Biochemist: The target is a DUF6894 family protein from Methylobacterium planeticum: MPRYYFDLYAGGRTIRDDCGTELPDLKQAGERAIGALADHAQASSPNAPFAGSVTVRDADGGKLMTADMLLRSERRQA

The starting antibody Fv, numbered sequentially along each chain, is: VH: QVQLVQSGSELKKPGASVKVSCKASEYTFTDYFINWVKQAPGQGFEWMGWISIKTGIQTYAQGFTGRFVFSLDTSVSTAYLQISSLKAEDTATYYCANFDYSRGDYWGQGTTVTVSS VL: DVVMTQTPPSLPVNPGEPASISCRSSQSLREILGGIFLHWYLQKPGQSPQLLIYKVSKRASGVPDRFSGSGSGTDFTLKISWVEAEDVGVYFCSQDQYFPQTFGGGTKLEIK

Modelled complex:
């Protein structure tokens, strides 16, 4: 199985992946990237904006995809 | 190696404003966050929030949602902290920081703002 | 907010002796993708903070191996296996796993 590396830029910091994870294909790597962003977004306050990005790399350091997440919440009067 | 260089220390009167700059010296100013951290004299640190360089989105800790504004000028690789309506309690050293743990943190040298009548 | 409680607030140590600093979080820092976001900093007199240990146990670049970190859940420890004169300063733990990022109150390490 190919090994994918996930560099996360979220919550005010950079989290570089030096270990990687063996996954069957890029589709599953993309799903893991989105899951990572969701995990970090859930650790944020629901009243604070969230901005995050994950870059998926191959074993040679080649960038395969980037996933971005922007979250804002707005409370409205009924 | 990335460096964050901050503007010089300032002496201000209550009610004035201050704008602290934080210039990045070595990387494109497009993919990272700039965090701002307050250290009152003889005290620990209070995280103030961050601004996303990529998106311009700003997040502030609860105590910093009013008089504090983060901004960017990407043409000169510089982030700013503006504090309006200065109070004595704003007397502190303010740091900008980029948190990239495996590659090492990058902290500015600090800017001391003293608010005195 | 996650409150980080450091003990002791002051730590006088003879050169060559071990030192241990405790950091307790008010909320469990369970592993999320990327690890446990608990870090240790040293602020030497008149300087900006410098990262010593990140994600509980990983040494930052250039940090001597006499510094080590451990812990899980709510209890975390920084150890110095032998203290040198250059280690003088204030040590802080921090967490940036949960919003807002928070810091411990600090431990002032001094040479006796």
């Amino acid at each position: 199985m190919p090994r994918y590396y996930f560099d996360l830029y979220a919550g005010g910091r950079t989290i570089r992946d030096d270990c990687g994870t063996e996954l069957p294909d890029l589709k599953q790597a993309g799903e893991r990237a989105i899951g990572a962003l969701a995990d970090h977004a859930q650790a944020s306050s629901p009243n604070a904006p969230f901005a995050g990005s994950v870059t998926v790399r191959d074993a040679d350091g080649g960038k395969l995809m980037t996933a971005d997440m922007l979250l804002r919440s707005e409370r409205r009067q009924a | 190696q990335v460096q964050l260089v901050q503007s010089g220390s300032e002496l201000k009167k209550p009610g004035a404003s201050v704008k602290v700059s934080c210039k990045a010296s070595e990387y494109t100013f497009t993919d990272y966050f700039i965090n701002w951290v307050k250290q009152a004299p003889g005290q620990g640190f209070e995280w103030m929030g961050w601004i996303s360089i990529k998106t311009g989105i700003q997040t502030y800790a609860q105590g910093f949602t009013g008089r504090f504004v983060f901004s960017l000028d990407t043409s000169v690789s510089t982030a700013y902290l503006q504090i309006s309506s200065l109070k004595a309690e704003d007397t502190a050293t303010y740091y900008c920081a980029n948190f990239d743990y495996s590659r090492g943190d990058y902290w500015g040298q600090g800017t001391t703002v003293t608010v005195s009548s | 907010d996650v409150v980080m409680t450091q003990t002791p607030p002051s730590l006088p140590v003879n050169p060559g002796e071990p030192a241990s600093i405790s950091c307790r979080s008010s909320q469990s820092l369970r592993e999320i993708l990327g690890g446990i976001f608990l870090h240790w900093y040293l602020q030497k007199p008149g300087q900006s903070p410098q990262l010593l240990i990140y994600k509980v146990s990983k040494r930052a670049s250039g940090v001597p191996d006499r510094f080590s970190g451990s812990g899980s859940g709510t209890d975390f420890t920084l150890k110095i296996s032998w203290v040198e004169a250059e280690d003088v300063g204030v040590y802080f733990c921090s967490q940036d796993q949960y919003f807002p990022q928070t810091f411990g109150g600090g431990t002032k390490l001094e040479i006796k």

Structural biologist: Every structure and effect here comes from comparing computed models, not from measurement.

Biochemist: Explain what heavy T59H/light Y98M does to binding.

Structural biologist: It is predicted to impair binding. Heavy Thr59 hydrogen-bonds to the backbone of target Pro49, whereas histidine only rests against Ala48 and Pro49. Light Met98 also gives up most of tyrosine's contact with target Ala43. Either loss could matter.

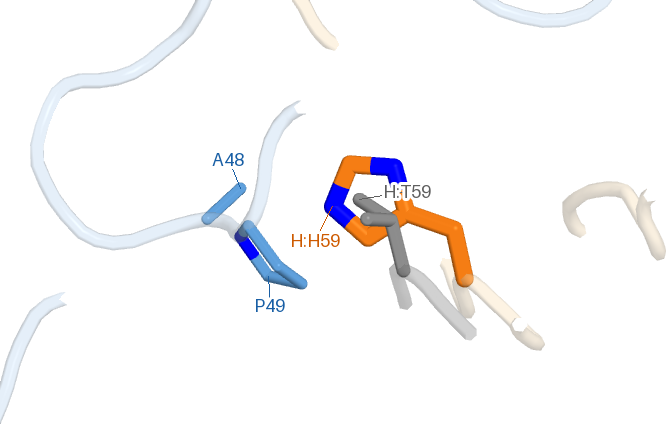
Heavy T59H beside target Ala48 and Pro49, with the old side chain gray, the new orange and target residues blue. Throughout, dashed lines are the polar contacts of just the one model drawn; the text counts only contacts that most of the models share.

Biochemist: Does heavy N35R/D100Y make the binder less effective?

Structural biologist: Yes, far less, by prediction. Heavy Asn35 normally hydrogen-bonds to target Gly12's backbone, and heavy Asp100 forms a salt bridge with target Arg16. The variant has no reliable pose, so blaming those bonds is only inference.

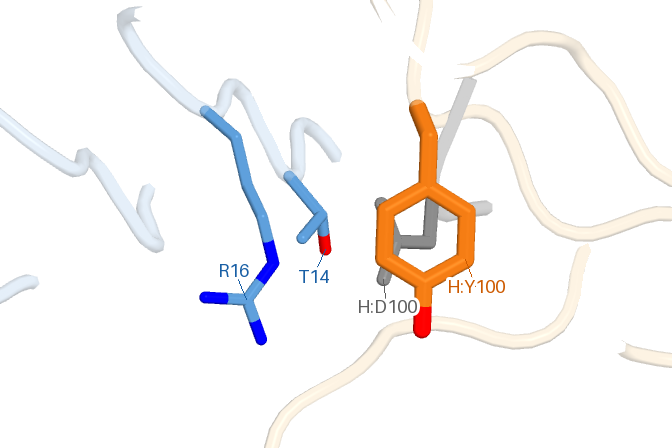
Heavy D100Y with target Thr14 and Arg16.

Biochemist: Does light Q97R retain less affinity than the incumbent?

Structural biologist: No, it is predicted to hold more, and becomes the incumbent. Glutamine only grazes target Arg13 and Ala43, while the long, positive arginine reaches target Asp39 for a salt bridge, the likely gain. Light Glu31 also bonds to target His40, though it now sits near the like-charged Asp39.

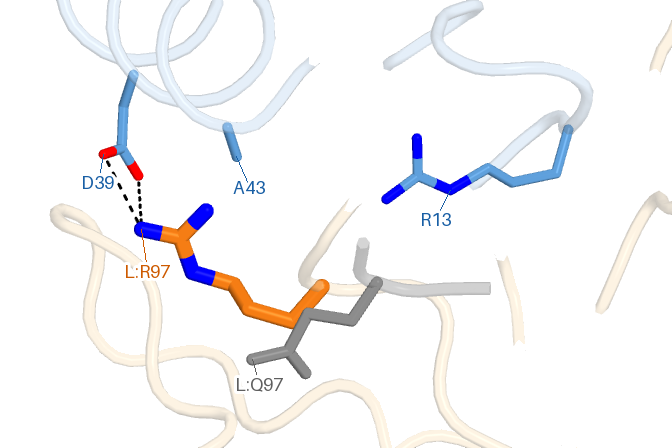
Light Q97R with target Arg13, Asp39 and Ala43.

Biochemist: What does heavy D31S/light F37Y do?

Structural biologist: It weakens modelled binding. Heavy Ser31 loses aspartate's faint touch on target Tyr9 and Thr14. Light Tyr37 lies against target Arg13, Ile15 and His40 just as phenylalanine does, so these contacts explain little.

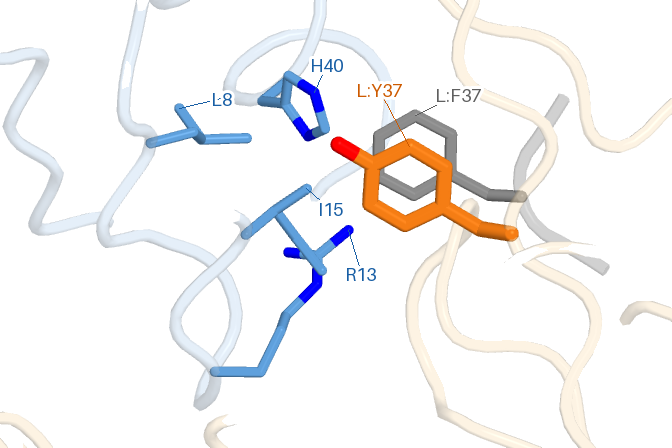
Light F37Y with target Leu8, Arg13, Ile15 and His40.

Biochemist: Is the binder less effective with heavy F33N/T59V?

Structural biologist: Yes, far less in the model. Heavy Phe33 covers target Tyr9, Ala10, Gly12 and Arg13, around a hairpin turn; the smaller asparagine keeps only Gly12. Heavy Val59 lacks the hydroxyl to bond with target Pro49.

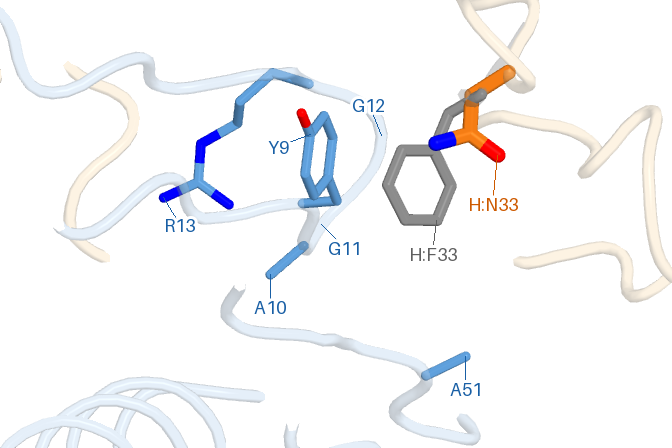
Heavy F33N with target Tyr9 through Arg13 and Ala51.

Biochemist: Does heavy F33L/light D96W retain less affinity?

Structural biologist: Yes, much less is expected. It removes the ring over the hairpin and light Asp96's salt bridge to target Arg13. The resulting pose is too uncertain to read new contacts from.

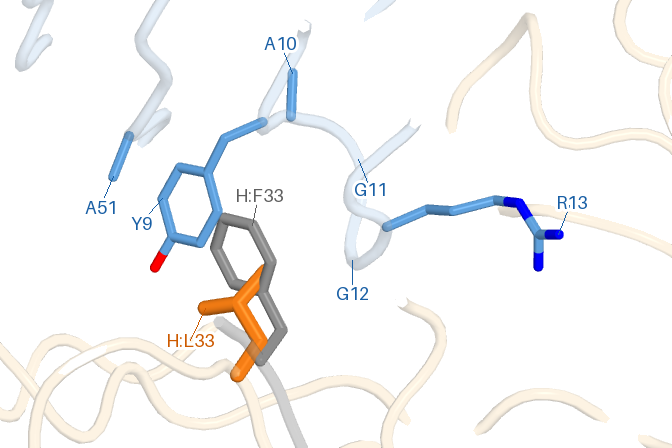
Heavy F33L with target Tyr9 through Arg13 and Ala51.

Biochemist: Explain the effect of heavy N35A/light R97W.

Structural biologist: It greatly impairs predicted binding. Heavy Ala35 cannot make asparagine's bond to target Gly12. Light Trp97 lies against target Leu8, Asp39 and His40, but forfeits the salt bridge, and light Glu31 releases His40. Added bulk apparently cannot replace these polar links.

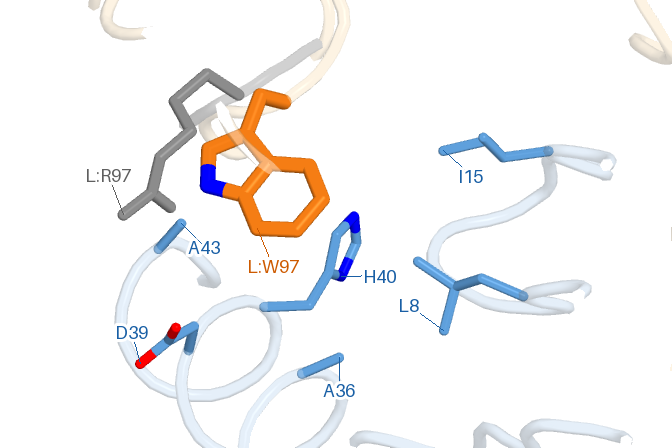
Light R97W with target Leu8, Ile15, Ala36, Asp39, His40 and Ala43.

Biochemist: Does heavy Y32H/F99H make it less effective?

Structural biologist: No, it is modelled as more effective, and both changes carry forward. The contacts hardly say why. Heavy His99 keeps phenylalanine's packing on target Arg13 and backbone bond to Thr14, while heavy His32 brushes Thr14, as tyrosine does, plus Arg16.

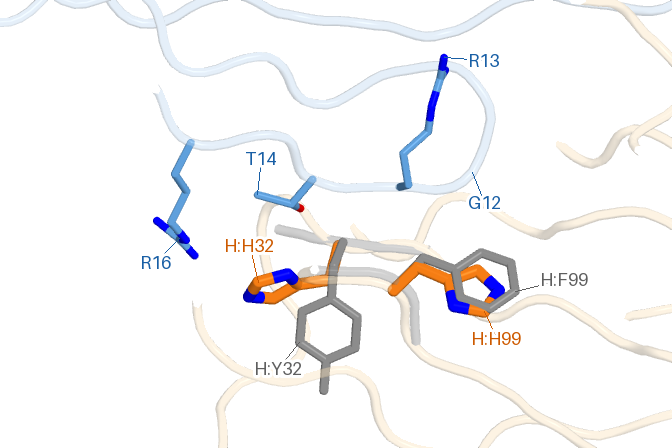
Heavy F99H/Y32H with target Gly12, Arg13, Thr14 and Arg16.

Biochemist: Does heavy Q58T retain less affinity?

Structural biologist: No, about the same is predicted, so the incumbent stays. Both residues merely skim target Pro49.

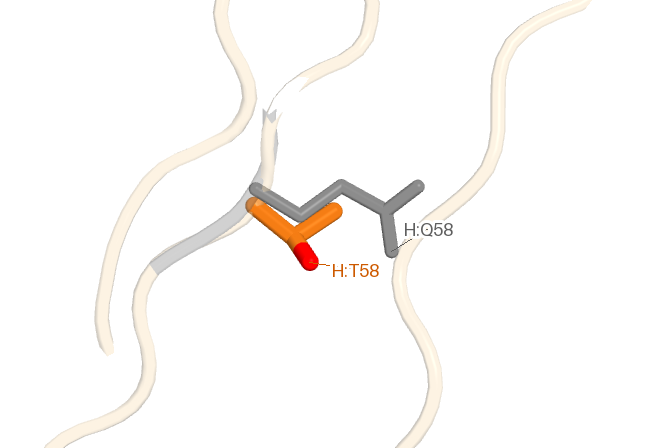
Heavy Q58T, with no target residue close enough to draw.

Biochemist: How does heavy W50F/Y101N affect binding?

Structural biologist: It sharply impairs computed binding. Heavy Trp50 spans target Gly11, Gly12, Phe50 and Ala51; the smaller phenylalanine reaches only the glycines. Heavy Asn101 gains a bond to target Arg16's backbone but loses tyrosine's packing on Arg13 and Ile15. Lost aromatic surface is the probable cost.

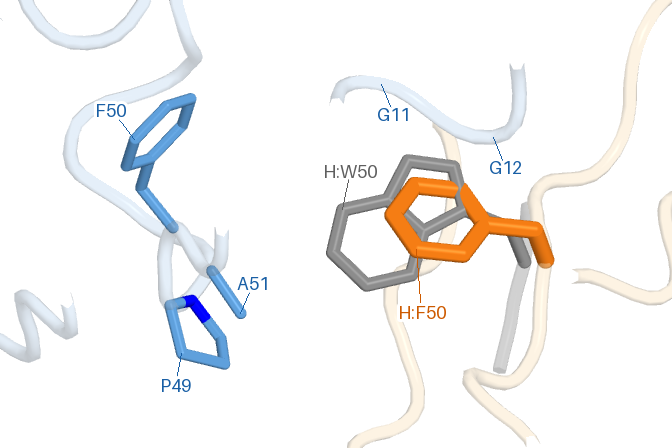
Heavy W50F with target Gly11, Gly12, Pro49, Phe50 and Ala51.

Biochemist: Is light I32S/F99S less effective?

Structural biologist: No, it is predicted to be more effective, and takes over as incumbent. Light Ser32 trades isoleucine's contact with target Ala36 for an extra hydrogen bond to Asp39. Light Ser99 sheds target Ser45 and Ala48 but keeps its backbone bond to Ala43. Elsewhere, light Lys58 gains a salt bridge to target Asp18, and light Leu33 reaches Phe6. Neither change can be credited alone.

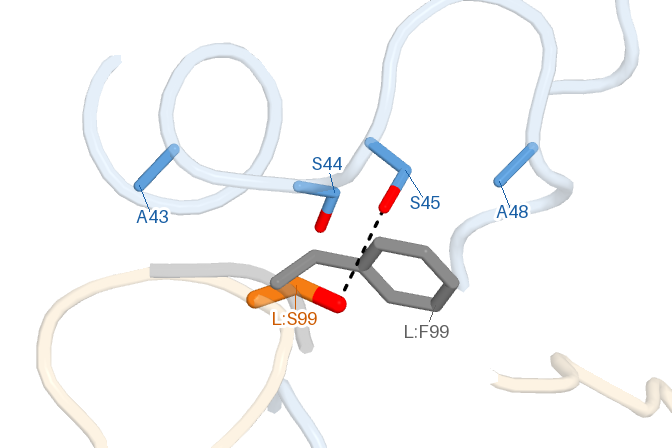
Light F99S with target Ala43, Ser44, Ser45 and Ala48.

Biochemist: Does heavy F33Y/light E31Y retain less affinity?

Structural biologist: Yes, far less in the prediction, even though heavy Tyr33 keeps the ring's packing and adds bonds to the backbone of target Tyr9 and Ala51. Light Tyr31 touches target Leu8 and His40 but loses glutamate's bond to His40, and light Ser32 loses its extra bond to target Asp39. The damage may lie there.

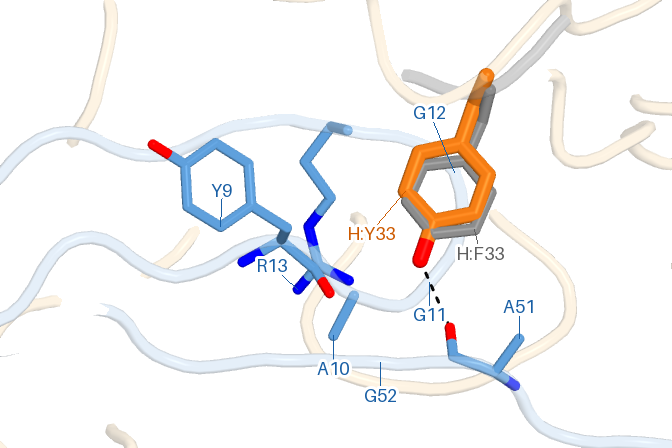
Heavy F33Y with target Tyr9 through Arg13, Ala51 and Gly52.

Biochemist: Explain what heavy N35D/light S32V does.

Structural biologist: It is expected to impair binding. Heavy Asp35 still touches target Gly12 but lacks the amide donor for bonding to it. Light Val32 regains target Ala36 at the price of serine's hydroxyl bond to Asp39.

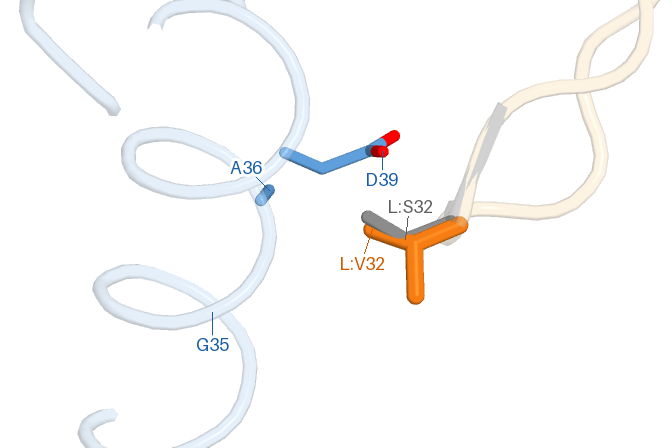
Light S32V with target Gly35, Ala36 and Asp39.

Biochemist: Does heavy T55S make it less effective?

Structural biologist: No, about equally effective in the model, and it is not kept. Losing the methyl loosens contact with target Leu70, perhaps offset by heavy Phe33 reaching target Ala51 and heavy Trp50 bonding to Gly11.

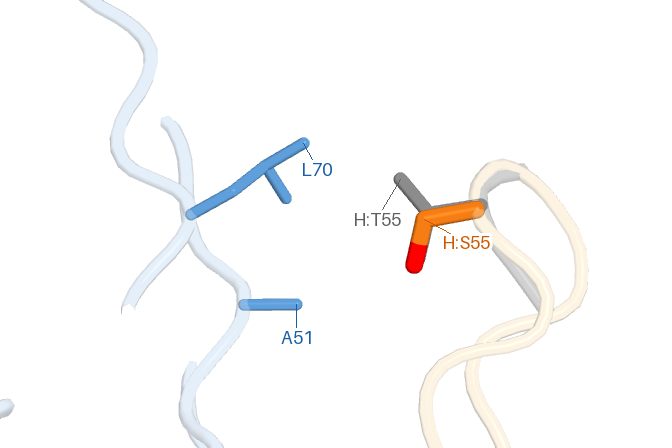
Heavy T55S with target Ala51 and Leu70.

Biochemist: Does heavy F33Q/S102E retain less affinity?

Structural biologist: Yes, less is predicted. Heavy Gln33 hydrogen-bonds to target Gly12, Arg13 and Thr14 but abandons Tyr9 and Ala10. Heavy Glu102 leans more on target Arg16 than serine does, without forming a salt bridge. The new bonds seem a poor exchange for the ring.

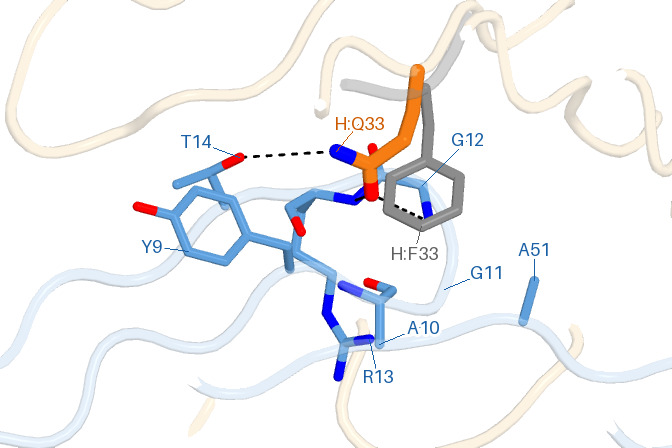
Heavy F33Q with target Tyr9 through Thr14 and Ala51.

Biochemist: What does heavy Q58T do on the present incumbent?

Structural biologist: It leaves predicted binding about unchanged, again only grazing target Pro49, and is not adopted.

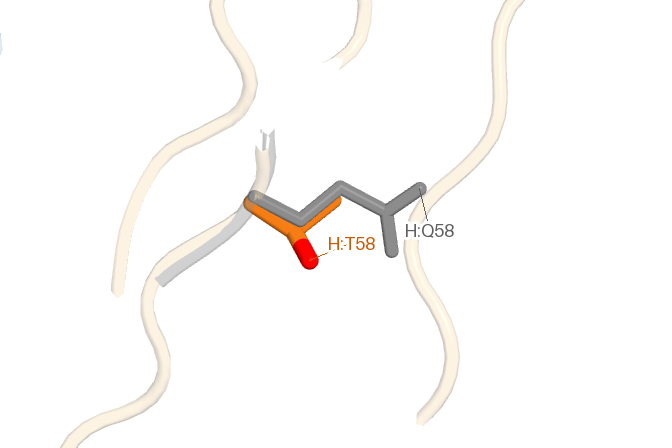
Heavy Q58T, with no target residue within drawing range.

Biochemist: Is heavy H32Y/light D96W less effective?

Structural biologist: Yes, far less by prediction. In the incumbent, heavy His32 hydrogen-bonds to target Thr14, whereas tyrosine finds no stable contact. Light Trp96 keeps the packing and backbone bond with target Arg13 but cannot pair with its charge.

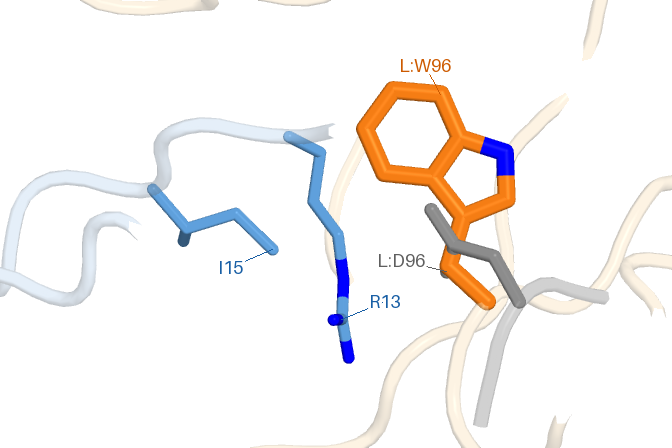
Light D96W with target Arg13 and Ile15.

Biochemist: Does heavy T55S/light L33M retain less affinity?

Structural biologist: No, modelled affinity is about the same, so the incumbent stands. Heavy Ser55 again loosens on target Leu70, while light Met33, similarly hydrophobic, covers target Phe6, Arg32 and Ala36 as leucine does.

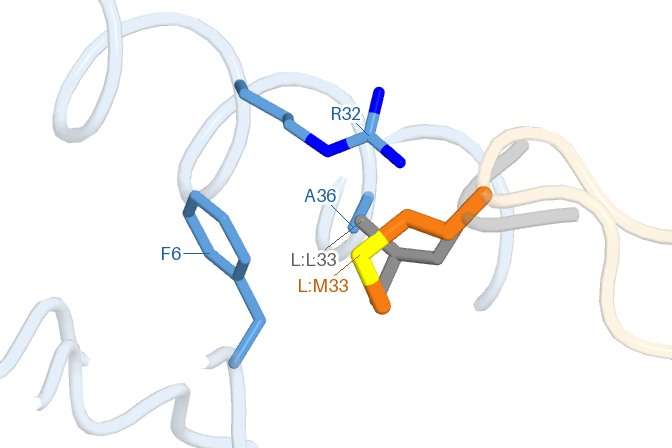
Light L33M with target Phe6, Arg32 and Ala36.

Biochemist: Which design is best overall?

Structural biologist: The one carrying heavy Y32H/F99H and light I32S/Q97R/F99S. It has a confidently modelled interface and is predicted to bind far better than the start.

Its sequence is: VH: QVQLVQSGSELKKPGASVKVSCKASEYTFTDHFINWVKQAPGQGFEWMGWISIKTGIQTYAQGFTGRFVFSLDTSVSTAYLQISSLKAEDTATYYCANHDYSRGDYWGQGTTVTVSS VL: DVVMTQTPPSLPVNPGEPASISCRSSQSLRESLGGIFLHWYLQKPGQSPQLLIYKVSKRASGVPDRFSGSGSGTDFTLKISWVEAEDVGVYFCSQDRYSPQTFGGGTKLEIK

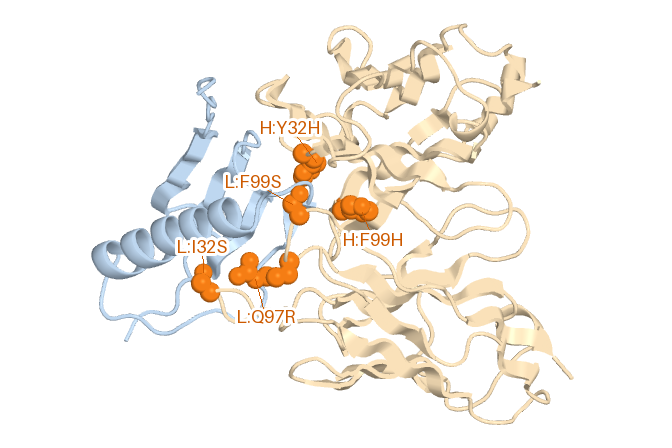
The final complex, target pale blue and binder pale orange, with side chains that differ from the start as orange spheres.

Biochemist: So what does this target want from a binder?

Structural biologist: The predictions favor aromatic cover around the target's hairpin, from heavy Phe33, Trp50 and Tyr101, with hydrogen bonds from heavy Asn35 to target Gly12 and heavy Thr59 to target Pro49. They favor acids opposite the arginines: light Asp96 for target Arg13, and heavy Asp100 for target Arg16. On the target's helix, Asp39 suits positive light Arg97 and small, polar light Ser32, while His40 suits light Glu31. The histidines at heavy 32 and 99 are favored as a pair, and light 99 can be small.

Heavy 55 and 58 and light 33 tolerate the conservative swaps tried. The models disfavor shrinking those three aromatics or trading salt bridges and hydrogen bonds for hydrophobic bulk. Most changes come in pairs, however, so light Arg97 is the only gain tied to a single residue.